Q: The target is Peptidase S24-like protein: MKTLAERLTLALSDSGLKKSDIARLCSISPASVSDWFTGKSKSIKSIYLPKVAKLLGVSSTWLATGNGPMKSPNVLVTEEVCDDDDWVEIPEYKIRFAAGFEQNSTLEELASEYKAAYRRSWFQRKNINPEDCKRFKVKGDSMEPLLLDHDVVLVDCSKTEIIDGRIYAFVFGNALRVKRLYRKIDGSIVVHSENPNFEDETIKPVDTEQVQIIGEVIERSGSV

The starting binder is: SDLVTPHAGEVRSREELRAAMRRGLRYARVLREEGVGVDPSLSDADLPVPVEYKASPELLAELQ

A: The structures and binding effects here are model predictions, so experiments might show something different.

Q: Would the Y53L variant bind the target less well than the starting design?

A: Yes, it is predicted to bind less well. Tyr53, on the binder's strand, hydrogen-bonds to target Glu89 and packs against Lys115 and Ala116. Leucine keeps the backbone pairing with Lys115 but loses the Glu89 hydrogen bond and the Ala116 contact, which probably explains the decline.

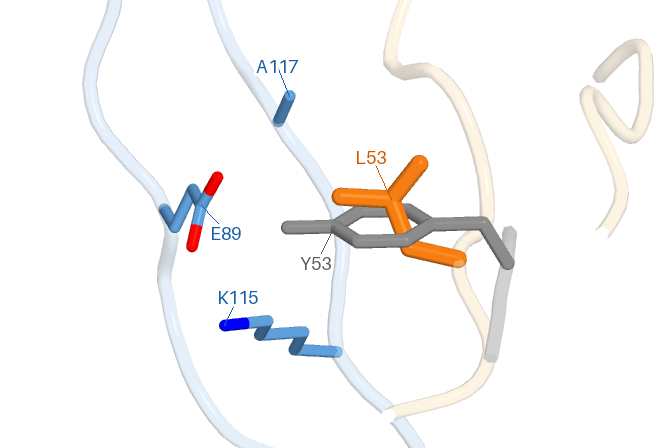
Y53L, overlaid near target Glu89 and Lys115, with the old side chain gray, the new one orange and target residues blue. These views use one predicted model apiece and draw its polar contacts as dashes; the text counts only contacts that most of the models share.

Q: If the binder carried P6Y and H7R, would its binding get stronger?

A: Yes, much stronger in the model. Both residues sit in the binder's opening loop, where they only graze target Gly16. Tyr6 now hydrogen-bonds to the backbone of target Ser15, which proline's side chain cannot do, while Arg7 brushes Ser223. Binder Leu3 and Leu25 also gain packing on target Trp122 and Trp87, respectively. Neither mutation can be credited alone, and the pair becomes the template for further variants.

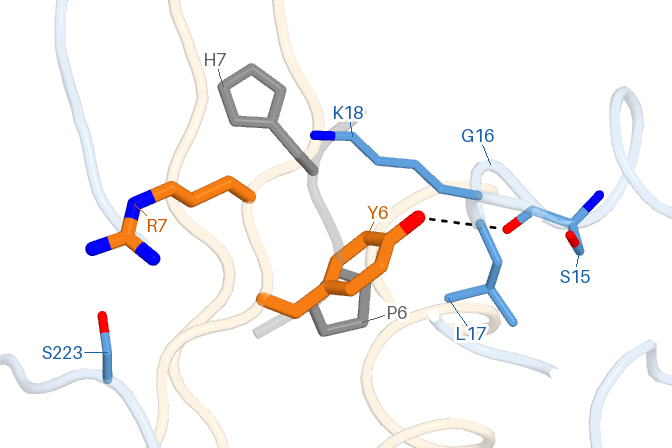
P6Y and H7R near target Ser15, Gly16 and Ser223.

Q: I'm tempted to drop R22K with L47I from the panel. Would that mean missing a better binder?

A: No, predicted binding declines. On the binder's first helix, position 22 keeps its charge but shifts its packing from target Glu79 to Cys82. Binder loop residues 44 and 47 both lose backbone hydrogen bonds to target Arg119, a plausible cause.

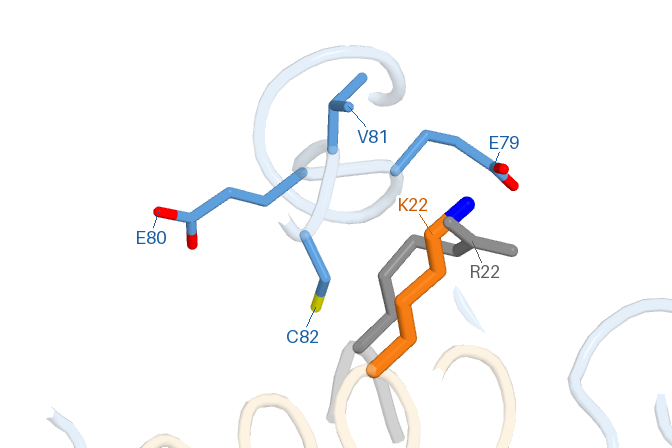
R22K near target Glu79 and Cys82.

Q: Would V4H with V51F bind less well than the template?

A: Yes, far less well by prediction. Binder loop residue Val4 rests against target Val224, while strand residue Val51 packs on target Trp87 and pairs with the Ala117 backbone. Larger rings may not fit, but the variant's placement is too uncertain to tell.

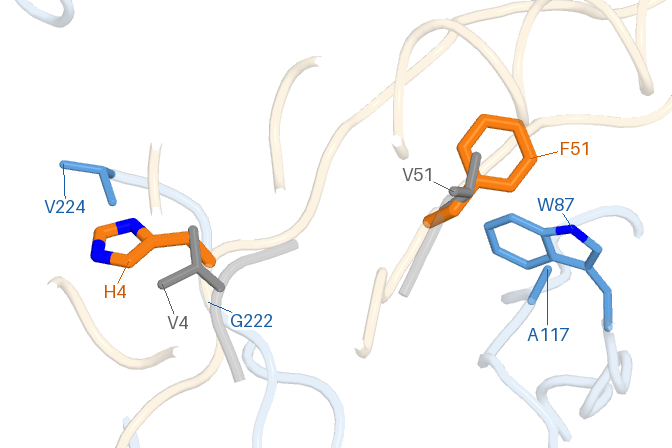
V4H and V51F near target Val224, Trp87 and Ala117.

Q: If the binder carried L17Y and L47D, would it hold on more tightly?

A: No, it is expected to weaken instead. In the binder's first helix, Tyr17 hydrogen-bonds to target Glu89, which leucine hardly reaches. However, Asp47 forms no salt bridge with target Arg119, and binder residues 45 and 47 lose their backbone hydrogen bonds to it. Those losses may outweigh the gain.

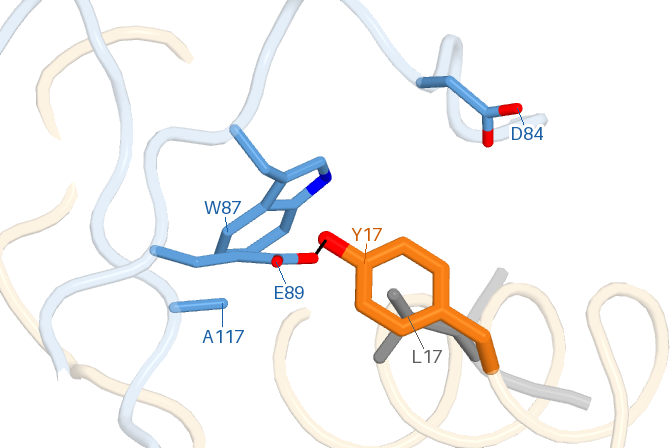
L17Y near target Glu89 and Trp87.

Q: Would skipping S1D with L3I mean missing a better binder?

A: No, computed binding falls. At the binder's tip, Asp1 gains a salt bridge to target Lys126, where serine has no lasting contact. Ile3 still packs on target Trp122 and Glu219 but lacks leucine's backbone hydrogen bond to Glu219. Branching close to the backbone may suit this loop poorly, though the pair leaves that open.

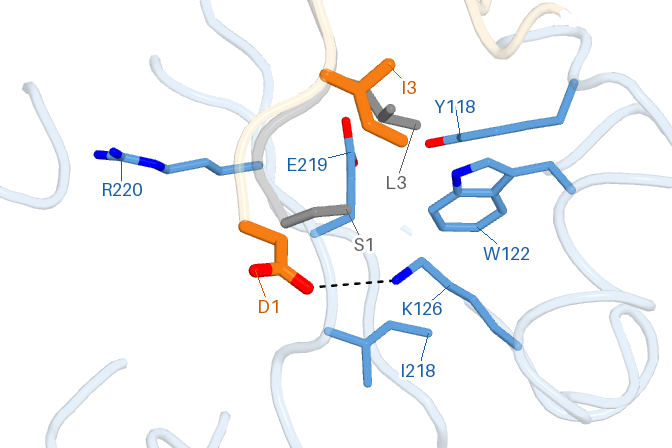
S1D and L3I near target Lys126, Trp122 and Glu219.

Q: Would L25W with E34V bind less well than the template?

A: Yes, the prediction is weaker. Both are in the binder's first helix. Trp25 keeps leucine's contact with target Arg119 but loses Trp87, perhaps because it is too bulky. Val34 gives up glutamate's salt bridge to target Lys51 and finds no stable partner.

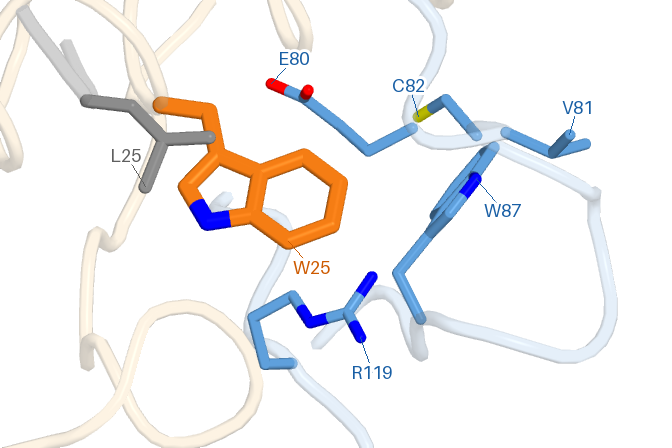
L25W near target Trp87 and Arg119.

Q: If the binder carried E34A alone, would binding get stronger?

A: Yes, it is predicted to strengthen, and E34A joins the template. The salt bridge to target Lys51 goes, and alanine packs against target Leu25 instead. A small nonpolar side chain may fit this surface better. The binder's tip also rearranges: Ser1 hydrogen-bonds to target Glu219, and Asp2 trades target Arg220 for Trp122 and Lys126.

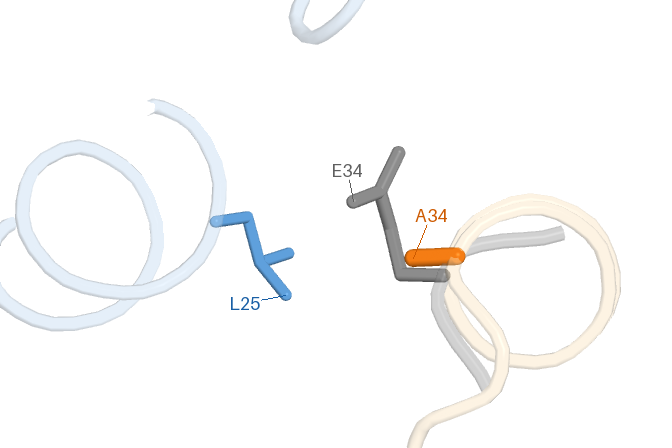
E34A, overlaid beside target Leu25.

Q: I'm tempted to drop R7D with L42E. Would I miss a better binder?

A: No, modelled binding falls sharply. In the current template, binder Arg7 hydrogen-bonds to the backbone of target Gly222, and the shorter, acidic aspartate loses that hold. Binder loop position 42 only skims target Arg125 as either leucine or glutamate, so the new charge earns no salt bridge in return.

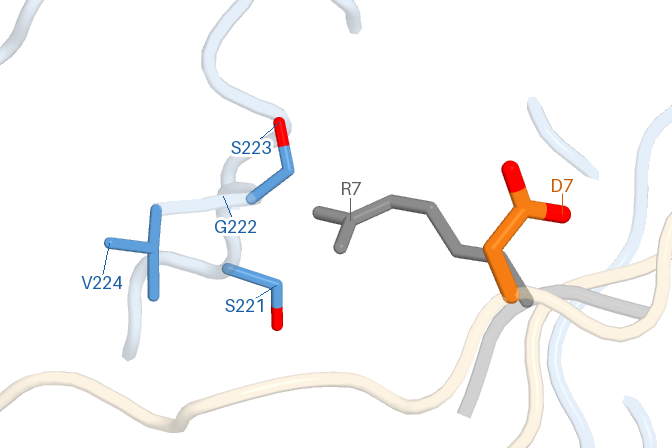
R7D near target Gly222 and Ser223.

Q: Would L47Q with L63R bind less well than the template?

A: Yes, much less well in the model. In the binder's second helix, Leu63 scarcely meets the target. Arginine there forms a salt bridge with target Glu89 but also approaches the like-charged Lys115, which may offset it. Gln47 loses the backbone hydrogen bond to target Arg119.

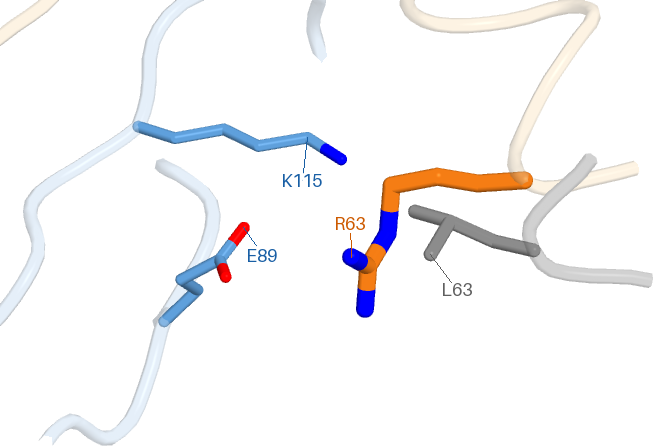
L63R near target Glu89 and Lys115.

Q: With L25F and A34G, would binding get stronger?

A: No, it is predicted to weaken greatly. Binder Leu25 packs against target Glu80, Trp87 and Arg119, whereas phenylalanine moves to Thr78 and Cys82. Like tryptophan, it loses Trp87, suggesting that rings fit poorly here. Gly34 loses most of the contact with target Leu25 and may also loosen the helix.

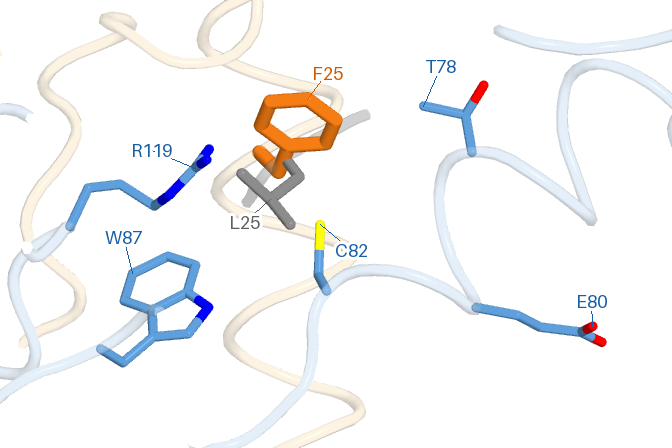
L25F near target Thr78, Cys82 and Trp87.

Q: Would leaving out E52L mean missing a better binder?

A: No, expected binding drops steeply. Glu52, on the binder's strand, forms a salt bridge with target Arg135 and a hydrogen bond with Ser221. Leucine can make neither, and its new packing on target Tyr114 and Ala116 apparently fails to compensate.

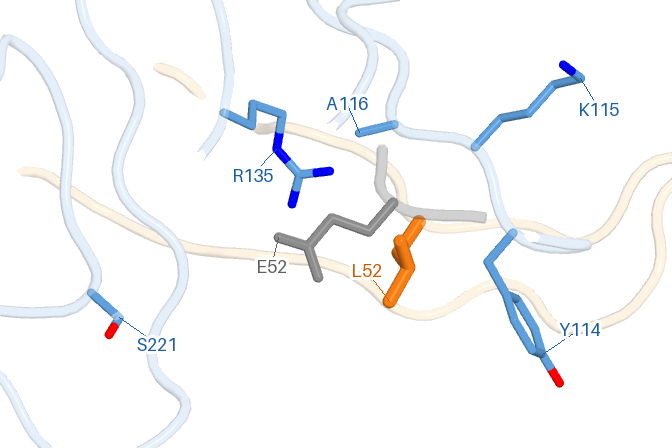
E52L near target Arg135, Ser221 and Tyr114.

Q: Would V30I with L47I bind less well than the template?

A: Yes, far less well by prediction. In the binder's first helix, the larger Ile30 packs on target Leu55 instead of Leu17. Ile47 again loses the backbone hydrogen bond to target Arg119, as has every replacement there, although each comes with another mutation. The contacts don't fully explain so large a drop.

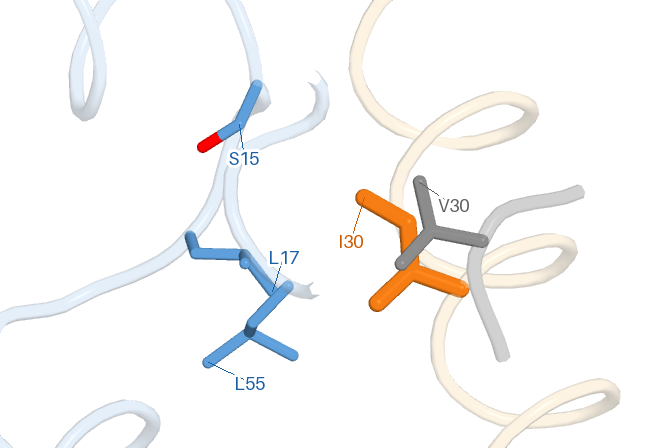
V30I near target Leu17 and Leu55.

Q: If the binder carried Y53K, would binding get stronger?

A: No, computed binding is much weaker, and the model cannot place the variant reliably. Lysine might seem a match for target Glu89, but it removes the ring that packs on Lys115 and Ala116 and could repel Lys115. Together with Y53L, this suggests that tyrosine's combination of ring and hydroxyl matters.

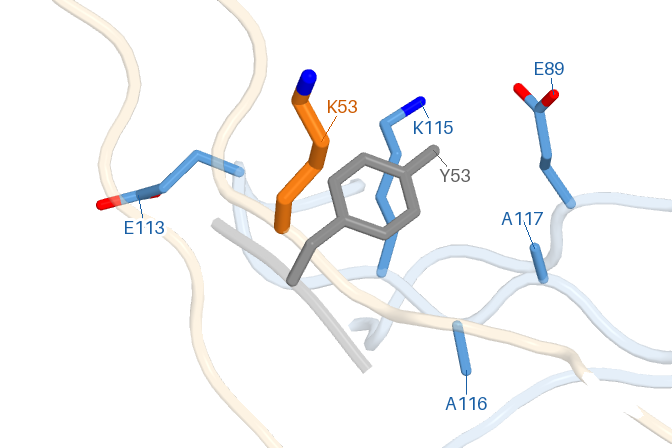
Y53K, laid onto the template's pose near target Glu89 and Lys115.

Q: I'm tempted to drop T5L with V51R. Would I miss a better binder?

A: No, predicted binding declines severely, with no dependable pose. Binder loop residue Thr5 has only a glancing contact with target Ser221, whereas Val51 sits against target Trp87. As with phenylalanine, a larger side chain at 51 may disrupt the strand pairing, but T5L could contribute too.

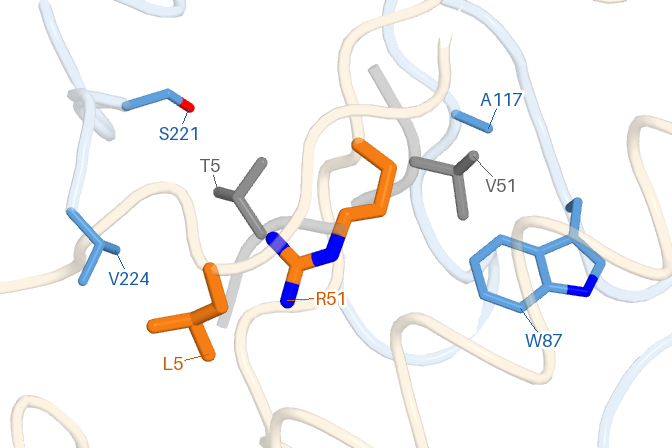
T5L and V51R near target Ser221, Trp87 and Ala117.

Q: Would A55R bind less well than the template?

A: Yes, it is expected to bind far less well. Just past the binder's strand, Ala55 pairs with the backbone of target Glu113 and packs on Lys115. Arginine may crowd or repel that lysine, though the variant's pose is too uncertain to show it.

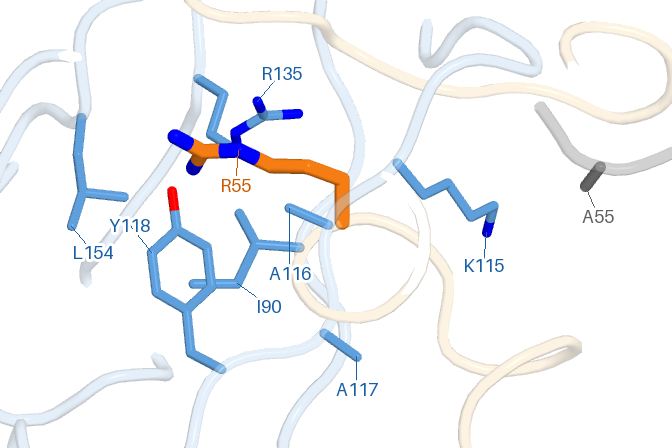
A55R, laid onto the template's pose near target Lys115 and Ala116.

Q: Which design is best overall?

A: The one carrying P6Y, H7R and E34A. It is predicted to bind far better than the start, with a confidently modelled interface. Its sequence is: SDLVTYRAGEVRSREELRAAMRRGLRYARVLREAGVGVDPSLSDADLPVPVEYKASPELLAELQ

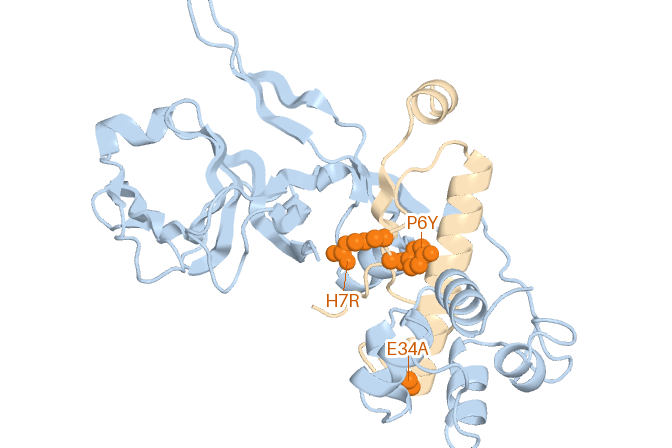
The final complex, with the target pale blue, the binder pale orange and the side chains changed from the start as orange spheres.

Q: What does this target want from a binder?

A: The predictions favor a strand paired with the target backbone at Glu113, Lys115 and Ala117. That stretch of the binder carries a compact Val51 against target Trp87, an acidic Glu52 for Arg135, Tyr53 for Glu89 and Lys115, and a small Ala55.

On the binder's first helix, they favor Leu25 against target Trp87 and Ala34 against target Leu25. In its loops, they favor Tyr6 with Arg7, near target Gly16 and Gly222, and Leu47 with its backbone bonded to target Arg119. Several of these preferences rest on paired mutations and are less certain.

They argue against stripping the polar groups from binder positions 52 and 53, and against bulky side chains at 55 and probably 25 and 51. Adding a salt bridge also seems a poor trade when backbone hydrogen bonds are lost with it.